Designing an antibody Fv against a bacterial glutaredoxin domain-containing protein

Target sequence: MKEVIVYSKNLCGYCVQAKNWLKSKNIEFKEINIEEQLEAREFVISQGHRTMPQIYIEGQSIGGYQQLIQLNESAFN

Starting Fv, with the heavy and light chains each numbered sequentially: VH: EVQLVESGGGLVQPGGSLRLSCSASGFTFKNSLFHWVRQVPGKGLVWISFTMSYINKNAYADSVRGRFIISRDNAKNTLYLEMNNLRGEDTAVYYCARPRGRTLDWGQGTLVTVSS VL: DIQLTQSPDSLAVSLGERATINCKSSQSLLIIDNRKNLLNWYQQRPGQPPRLLIHWGTTLGSGVPDRFSGSGFGTDFTLTITSLQAEDVAIYYCQQNTHYTMTFGQGTKLEIK

Modelled complex:
């Protein structure tokens, strides 16, 4: 199983939906709330991201929620 | 004013060790990410290491993995690079760098020479 | 890891003329949510640390003359210097950081013909 990281923030509907989508597919992930982890916030800014969530699979950005739900389960193996 | 100042370079024998420091000011150190980058005199820039404390993961180039250790001391606003089992190919100017928005802040560099 | 390959390794160009330096990446540098490529160009004069010229493929760094321009998409990028000046003698590097790692091209040495 590939490493999945979800960068999130408080009061973020798409962040909730992304986590629920991953859970519904039995995909393990690590959530990093950028309001709680300011080092992570700096990372997200340095990558030019302007919205949450941001999804990383094996250290590569795949985008946000809309990009996530277009993936099939083979993307996570 | 942002400042990154590397120190601790010098002449060392093959197989020896050095610890480099990068002292930082002008920003909130604990909220920043840091890289080490080196440059062999007369040659190109080569990335070495990156901190990512919030996931308990540091990254290393293959050429230094297992020999170099990146670390930081937030109380001292200082980044470190512990270099062990040094080889001739490790001779270079070592820079620390940090992301600042969409650009990088760079230090002035410190020279490490590995020679018998 | 992402490899960056520059071409040529060196070039000589007459004052006032155009210089073109290419950078090829082993993987796409496109950031999907803003549709820009996270590819930077640096200038390094002898004995100096690198200076940012271009960030995000096309955006001039602070204080950089507009005779410098960047272009490209995905895996193929170009730095162009129009009306070459004597102070442009340097080594030029492309650089990426679309992952938590950072990589540089091998450098291109620019000289005055």
């Amino acid at each position: 199983m590939k490493e999945v990281i979800v960068y999130s923030k408080n009061l973020c509907g798409y962040c909730v939906q992304a986590k629920n989508w991953l859970k519904s597919k039995n995909i393990e992930f690590k959530e990093i709330n950028i309001e709680e982890q300011l080092e992570a916030r700096e990372f997200v800014i340095s990558q030019g991201h302007r919205t949450m969530p941001q999804i990383y699979i094996e250290g590569q950005s795949i985008g946000g929620y809309q990009q996530l739900i277009q993936l099939n389960e083979s993307a996570f193996n | 004013e942002v400042q990154l100042v590397e120190s601790g370079g010098g002449l060392v024998q093959p197989g020896g060790s050095l610890r480099l420091s990068c002292s930082a000011s002008g920003f909130t150190f604990k909220n920043s990410l840091f890289h080490w980058v080196r440059q062999v005199p007369g040659k190109g820039l080569v990335w070495i290491s990156f901190t990512m404390s919030y996931i308990n993961k540091n990254a290393y180039a293959d050429s230094v993995r297992g020999r170099f250790i990146i670390s930081r001391d937030n109380a001292k606003n200082t980044l470190y690079l512990e270099m062990n089992n040094l080889r001739g190919e490790d001779t270079a100017v070592y820079y620390c760098a940090r992301p600042r928005g969409r650009t990088l802040d760079w230090g002035q560099g410190t020279l490490v020479t590995v020679s018998s | 890891d992402i490899q960056l390959t520059q071409s040529p390794d060196s070039l000589a160009v007459s004052l006032g003329e155009r210089a073109t330096i290419n950078c090829k990446s082993s993987q796409s540098l496109l950031i999907i949510d803003n549709r820009k490529n996270l590819l930077n160009w640096y200038q390094q004069r002898p004995g100096q640390p690198p200076r940012l010229l271009i960030h995000w493929g096309t955006t001039l760094g602070s204080g950089v003359p507009d005779r410098f321009s960047g272009s490209g998409f995905g895996t193929d990028f170009t730095l162009t210097i129009t009306s070459l000046q004597a102070e442009d003698v340097a080594i030029y590097y492309c650089q990426q950081n679309t992952h938590y790692t950072m990589t540089f091209g091998q450098g291109t040495k620019l000289e005055i013909k």

The structures and binding effects described here came from computer models, and none should be taken as a laboratory result.

The first step, heavy Ser53Leu + light Asp33Arg, came out far behind the starting template in the prediction. Ser53 in CDR-H2 had hydrogen-bonded to target Glu39, and Asp33 in CDR-L1 to target His49 and Gln54. The mutant could not be placed on the target reliably. Leucine lacks serine's hydroxyl and arginine reverses aspartate's charge, so either mutation could have been responsible.

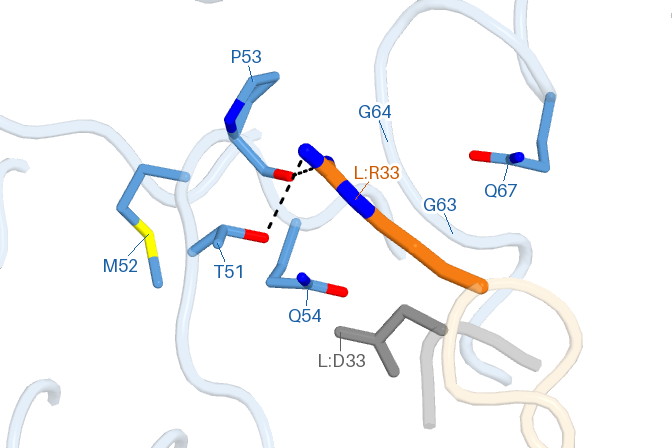
Light Asp33Arg near target Thr51, Gln54 and Gln67, with the old side chain in gray, the new one in orange and target residues in blue. Only one of the repeated predictions is pictured each time, with dashes for its possible hydrogen bonds; the text goes by what most predictions agree on, which may be fewer bonds.

Light His99Gly, in CDR-L3, scored about level with the template. The histidine had rested against target Gly59 and Gln60, whereas glycine made a backbone hydrogen bond to target Gln47. That gain may have been offset by the lost ring contacts and by some lost heavy-chain packing. The mutation was not kept.

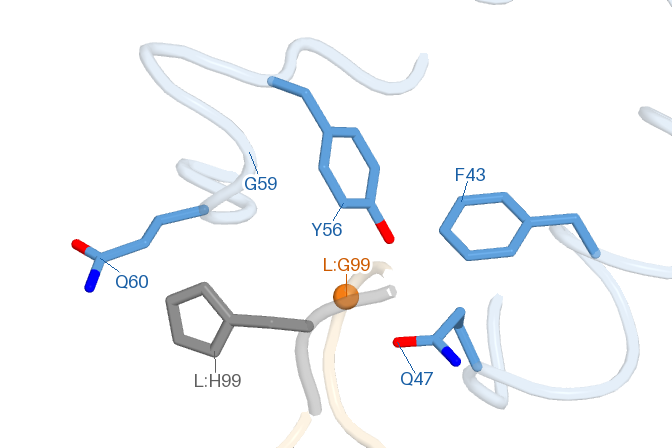
Light His99Gly with target Gln47, Gly59 and Gln60.

Heavy Lys57Glu was inferior by the score. This CDR-H2 lysine had formed a salt bridge with target Glu3, and the mutant gave no trustworthy model of the complex. The likely reason is that an attractive pair became two neighboring negative charges.

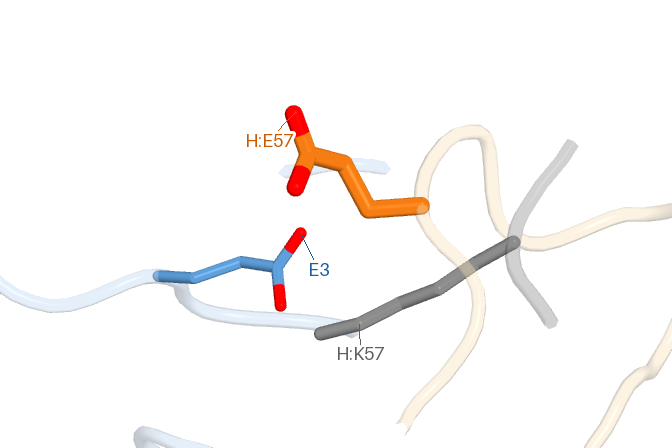
Heavy Lys57Glu with target Glu3.

Light Ile32Pro + light Asn97Met came out ahead in the prediction and became the template. In CDR-L1, proline gave up the isoleucine's contacts with target Ile62 and Gln67 and found no stable replacement. In CDR-L3, methionine kept the backbone hydrogen bond to target Gln47. These contacts do not account for the gain. Proline may have stiffened its loop, but neither mutation was tested alone.

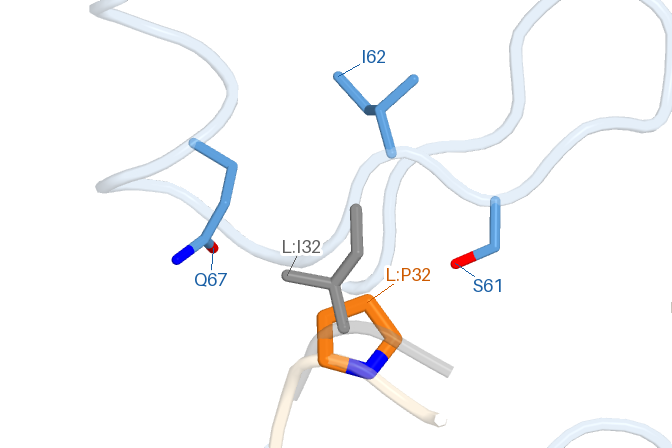
Light Ile32Pro with target Ser61, Ile62 and Gln67.

Heavy Pro99Val was superior by the score and was also carried forward. Both residues at this CDR-H3 position only grazed target Glu42 and Ser46. The visible changes were in CDR-H2: heavy Met52 settled against target Glu39 and Ala40, while heavy Tyr54 gained a backbone hydrogen bond to Glu39 but lost its packing there and its hold on target Tyr7. The benefit was probably indirect, perhaps because removing proline's backbone constraint let the heavy chain sit differently.

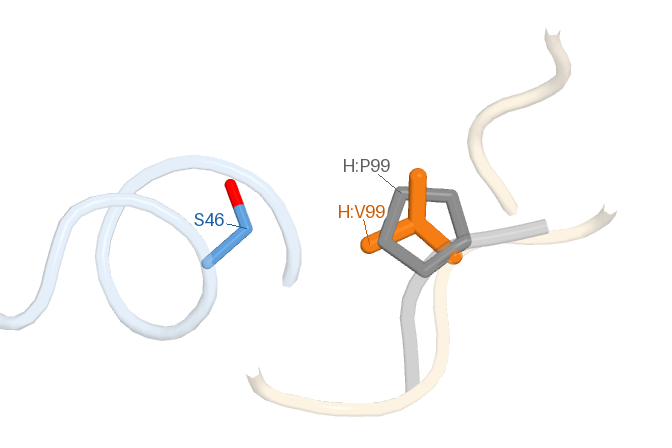
Heavy Pro99Val with target Ser46.

With light Thr98Arg, the prediction was essentially unchanged, and the template stayed. The CDR-L3 threonine had only brushed target Gln47, while the longer arginine reached the backbone of target Ser61 with a hydrogen bond. However, light His99 lost the backbone bond it had by then formed with Gln47, and the CDR-H2 shift of the previous step largely reversed. The gains and losses seem to have canceled.

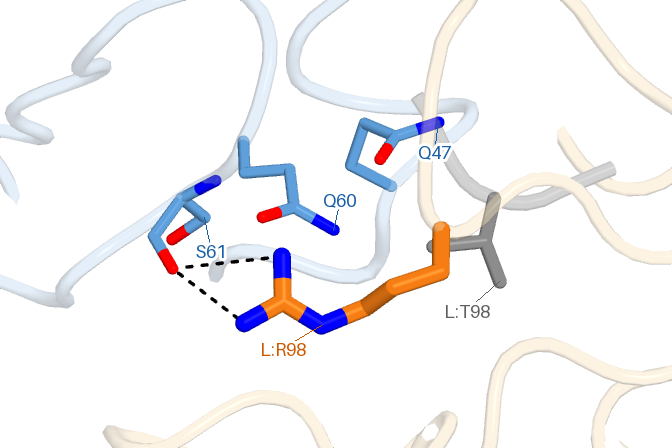
Light Thr98Arg with target Gln47, Gln60 and Ser61.

Light His99Trp tied with the template and was set aside. Tryptophan preserved the backbone bond to target Gln47 and the contacts with target Tyr56 and Gln60. It replaced the histidine's hydrogen bonds to target Gln60 and Ser61 with packing against Ser61, and light Asn34 lost its bond to target Gly48. There was evidently room for a larger ring, but no predicted reward for it.

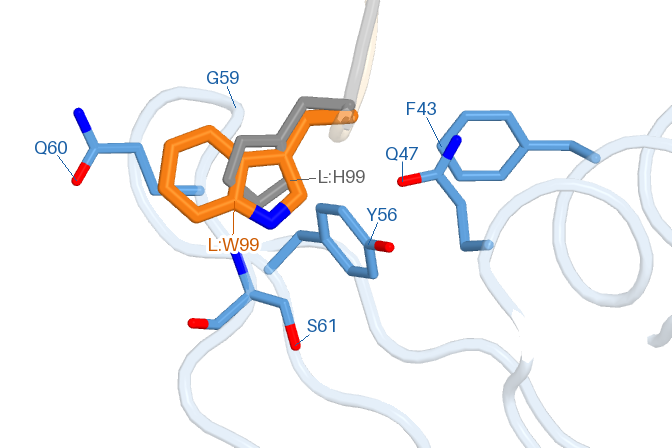
Light His99Trp with target Gln47, Tyr56, Gln60 and Ser61.

Heavy Tyr54His came out ahead in the prediction, giving a new template. Tyrosine had been lying against target Ile32 and Gln37, with a backbone bond to target Glu39. Histidine kept that bond, added a hydrogen bond to target Tyr7, and nestled among target Tyr7, Ile32, Glu39, Ala40 and Phe43. Nearby, heavy Phe50 took over from heavy Met52 against Phe43, and heavy Ile55 reached target Ile5. A smaller ring with hydrogen-bonding nitrogens apparently fitted this partly polar site between the target's strands and helix more closely.

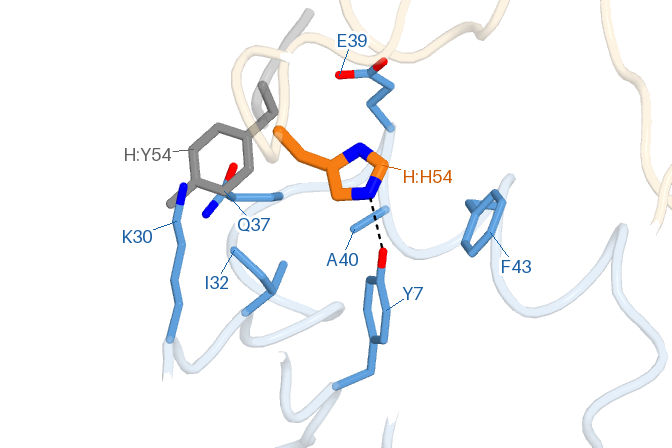
Heavy Tyr54His with target Tyr7, Ile32, Glu39, Ala40 and Phe43.

Light Asp33Ser + light Asn34Asp made no real difference to the score and was not adopted. Position 33 lost its hydrogen bonds to target His49 and Gln54, while position 34 exchanged a bond to the backbone of target Gly48 for a salt bridge with target Arg50. The negative charge had moved one place along CDR-L1, and one set of polar contacts seemed about as useful as the other.

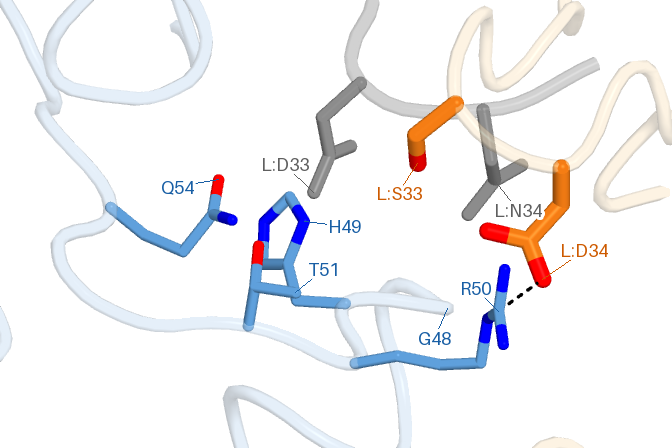
Light Asp33Ser + light Asn34Asp with target Gly48, His49, Arg50 and Gln54.

Heavy Ile55Pro + heavy Gly101Pro fell behind the template in the prediction. At position 55, proline still touched target Ile32 but met target Tyr7 instead of Ile5. At position 101 in CDR-H3, a backbone hydrogen bond to target Glu42 gave way to contact with target Ile45, consistent with proline having no amide hydrogen to donate. Heavy His54 also lost Tyr7, and heavy Phe50 left target Phe43. Either proline could have disturbed the fit.

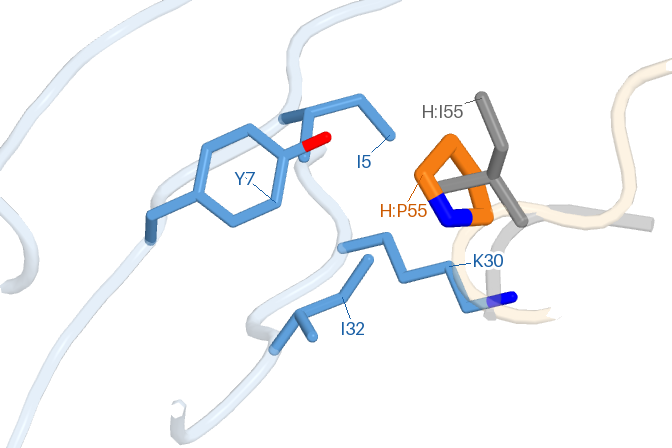
Heavy Ile55Pro with target Ile5, Tyr7 and Ile32.

By the score, light Tyr100Ile was inferior. The CDR-L3 tyrosine had lain against target Phe43, Tyr56 and Gly59, but isoleucine made only glancing contact with Phe43 and Gly59. Hydrophobicity alone did not seem enough here, probably because it takes a long, flat ring to reach across this aromatic patch.

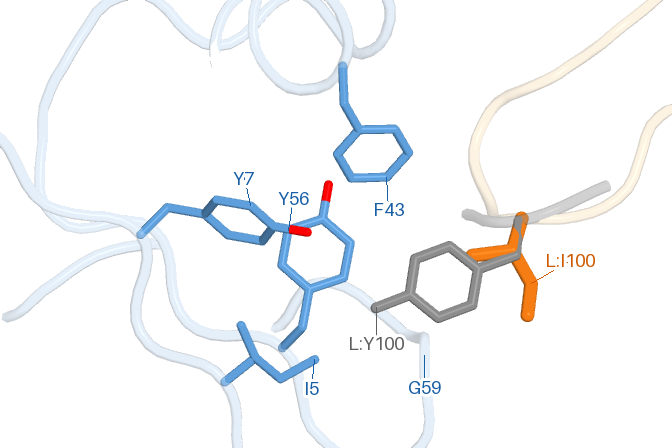
Light Tyr100Ile with target Phe43, Tyr56 and Gly59.

Heavy Asn31Asp left the prediction about where it was, so asparagine stayed. These similarly shaped side chains both leaned on target Leu38 from CDR-H1. Elsewhere, heavy Ser53 gained a hydrogen bond to target Glu39 and light His99 lost its bonds to target Gln47 and Ser61. The added charge brought no apparent advantage beside a leucine.

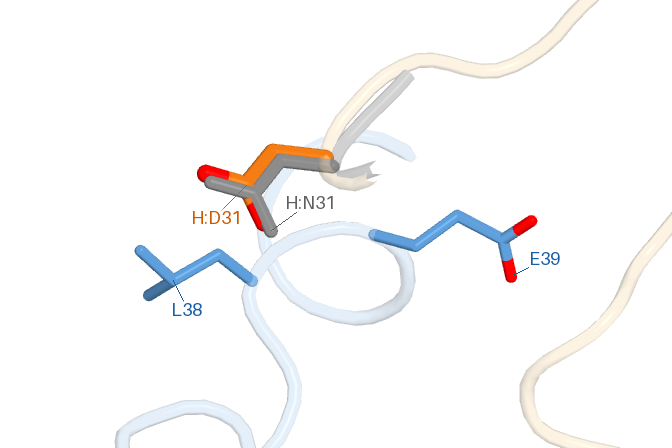
Heavy Asn31Asp with target Leu38 and Glu39.

Light His99Gly, tried again on the current template, was superior by the score and was kept. Glycine retained the backbone bond to target Gln47 while giving up the histidine's contacts with target Gln60 and Ser61. Heavy Ser53 gained a hydrogen bond to target Glu39, and light Asp33 gained one to the backbone of target Arg50. Removing the side chain may have let the Fv settle more comfortably. Since the same mutation had been neutral earlier, its value apparently depended on the changes made in between.

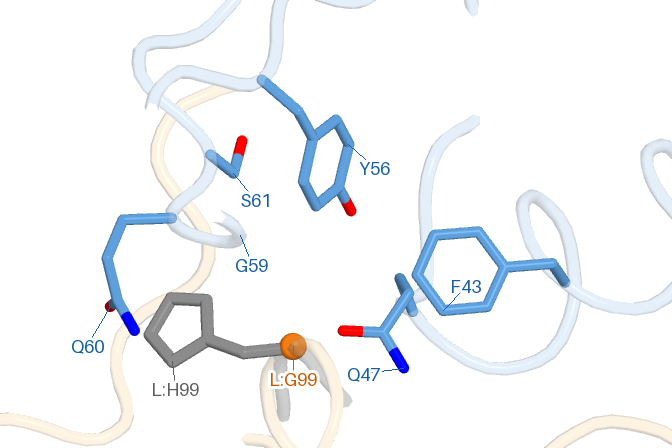
Light His99Gly with target Gln47, Gln60 and Ser61.

Light Gly99Leu came out behind in the prediction. Leucine touched target Gln60, but the backbone bond to target Gln47 disappeared, along with the light Asp33 bond to target Arg50 and the heavy Phe50 contact with target Phe43. Bulk alone is a poor explanation, since tryptophan had matched histidine here. Leucine's branched shape may have shifted the loop in a way that glycine and the flat rings did not.

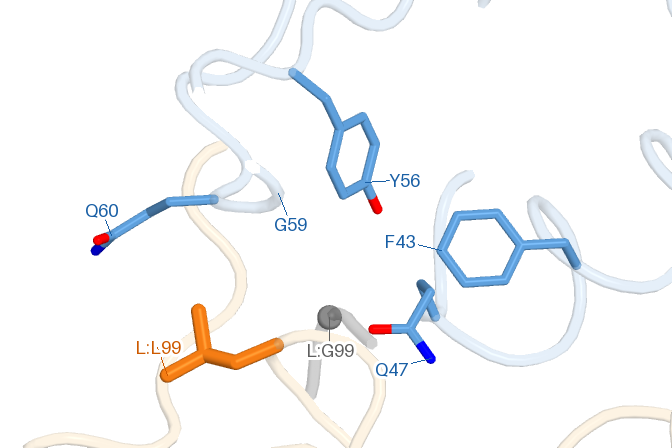
Light Gly99Leu with target Phe43, Gln47 and Gln60.

Heavy His54Met proved inferior by the score. Methionine kept the backbone bond to target Glu39 and lay against that residue, but it lost the histidine's other hydrogen bonds, to target Tyr7 and Glu39, and its packing with target Tyr7, Ile32, Ala40 and Phe43. With both tyrosine and methionine ranking below histidine, the site appeared to prefer a compact polar ring.

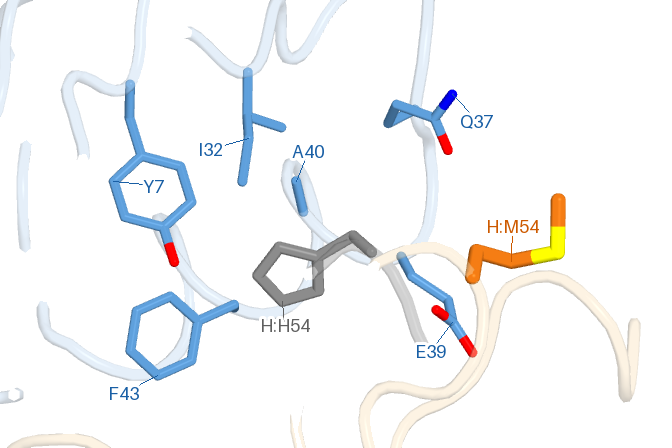
Heavy His54Met with target Tyr7, Ile32, Glu39, Ala40 and Phe43.

Heavy Asn31Thr + heavy Leu33Gln came out far behind in the prediction. Threonine touched target Leu38 just as asparagine had. Leu33, also in CDR-H1, had sat against Glu39, Glu42 and Phe43 on the target helix, and glutamine lost Glu42 while adding a hydrogen bond to the Glu39 backbone. The salt bridge from heavy framework Arg72 to Glu39 broke as well. The contacts cast more suspicion on position 33, although the paired mutations could not be separated.

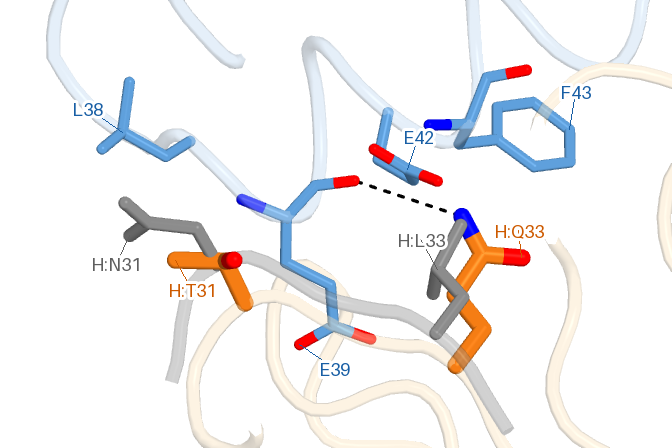
Heavy Asn31Thr + heavy Leu33Gln with target Leu38, Glu39, Glu42 and Phe43.

Light Asp33Asn scored on a par with the template and was not retained. Aspartate had hydrogen-bonded to target His49, Gln54 and the Arg50 backbone, whereas asparagine merely skimmed target Thr51. Losing those bonds at no clear cost suggests they contributed little overall, perhaps because water can satisfy such polar groups nearly as well.

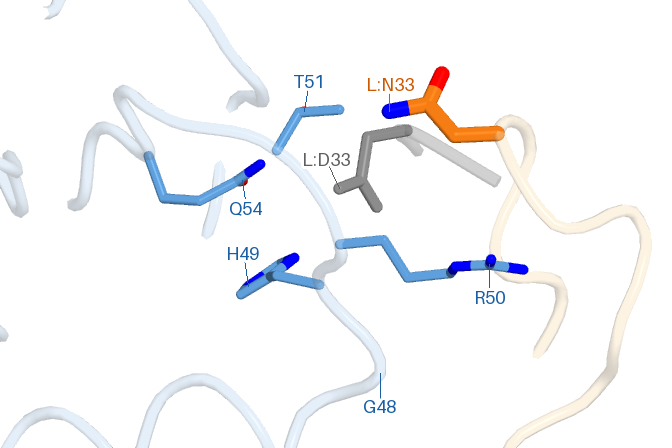
Light Asp33Asn with target His49, Arg50, Thr51 and Gln54.

Heavy Leu33Ser was far inferior by the score. Serine hydrogen-bonded to target Glu39 but lost all of the leucine's packing against target Glu39, Glu42 and Phe43, and heavy Phe50 again came away from Phe43. This single mutation pointed to a need for nonpolar bulk at position 33. As with glutamine, a new hydrogen bond did not appear to compensate.

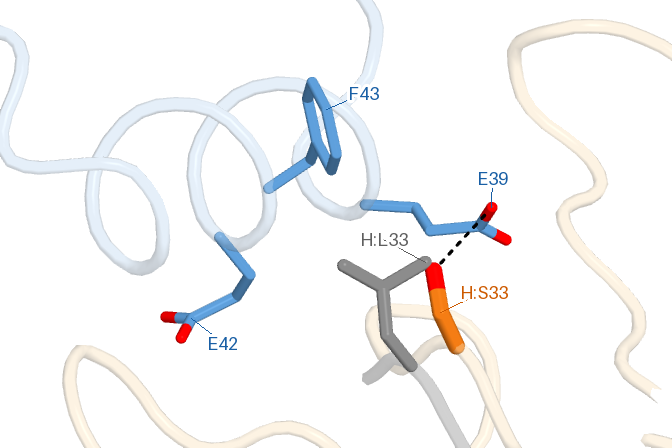
Heavy Leu33Ser with target Glu39, Glu42 and Phe43.

The best design overall carried heavy Tyr54His + heavy Pro99Val + light Ile32Pro + light Asn97Met + light His99Gly. It came out far ahead of the starting Fv in the prediction, with a confidently modeled interface.

Its sequence: VH: EVQLVESGGGLVQPGGSLRLSCSASGFTFKNSLFHWVRQVPGKGLVWISFTMSHINKNAYADSVRGRFIISRDNAKNTLYLEMNNLRGEDTAVYYCARVRGRTLDWGQGTLVTVSS VL: DIQLTQSPDSLAVSLGERATINCKSSQSLLIPDNRKNLLNWYQQRPGQPPRLLIHWGTTLGSGVPDRFSGSGFGTDFTLTITSLQAEDVAIYYCQQMTGYTMTFGQGTKLEIK

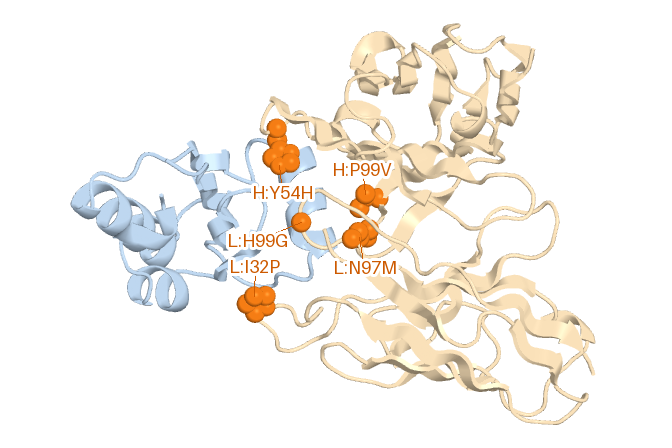
The whole final complex, with the target in pale blue, the Fv in pale orange and the side chains that differ from the start as orange spheres.

Taken together, the predictions favored a close fit around the target helix carrying Glu39 and Phe43. That meant a nonpolar leucine at heavy 33, an aromatic ring at light 100, and histidine at heavy 54 linking the helix to target Tyr7 and Ile32. Heavy Phe50 also met Phe43 in the best design, and several inferior variants lost that contact. Target Glu39 was held by heavy Ser53, His54 and Arg72, while heavy Ile55 covered target Ile5 and Ile32, although Ser53 and Ile55 were changed only in pairs and Arg72 not at all. Opposite target Glu3, the models preferred the positive lysine at heavy 57.

Target Gln47 was engaged through backbone hydrogen bonds at light 97 and 99, with glycine favored at 99 once the other retained mutations were in place. Valine was preferred to proline at heavy 99, probably for indirect reasons, and light Pro32 and Met97 were supported only as a pair. Light 33, 34 and 98 and heavy 31 tolerated some polar substitutions without gaining from them.

The predictions argued against polar residues at heavy 33, a negative charge at heavy 57, methionine at heavy 54, leucine at light 99 and isoleucine at light 100. The pairs heavy Ser53Leu + light Asp33Arg and heavy Ile55Pro + heavy Gly101Pro were also disfavored. In general, they favored preserving the packing around target Phe43 over adding hydrogen bonds at the edge of the interface.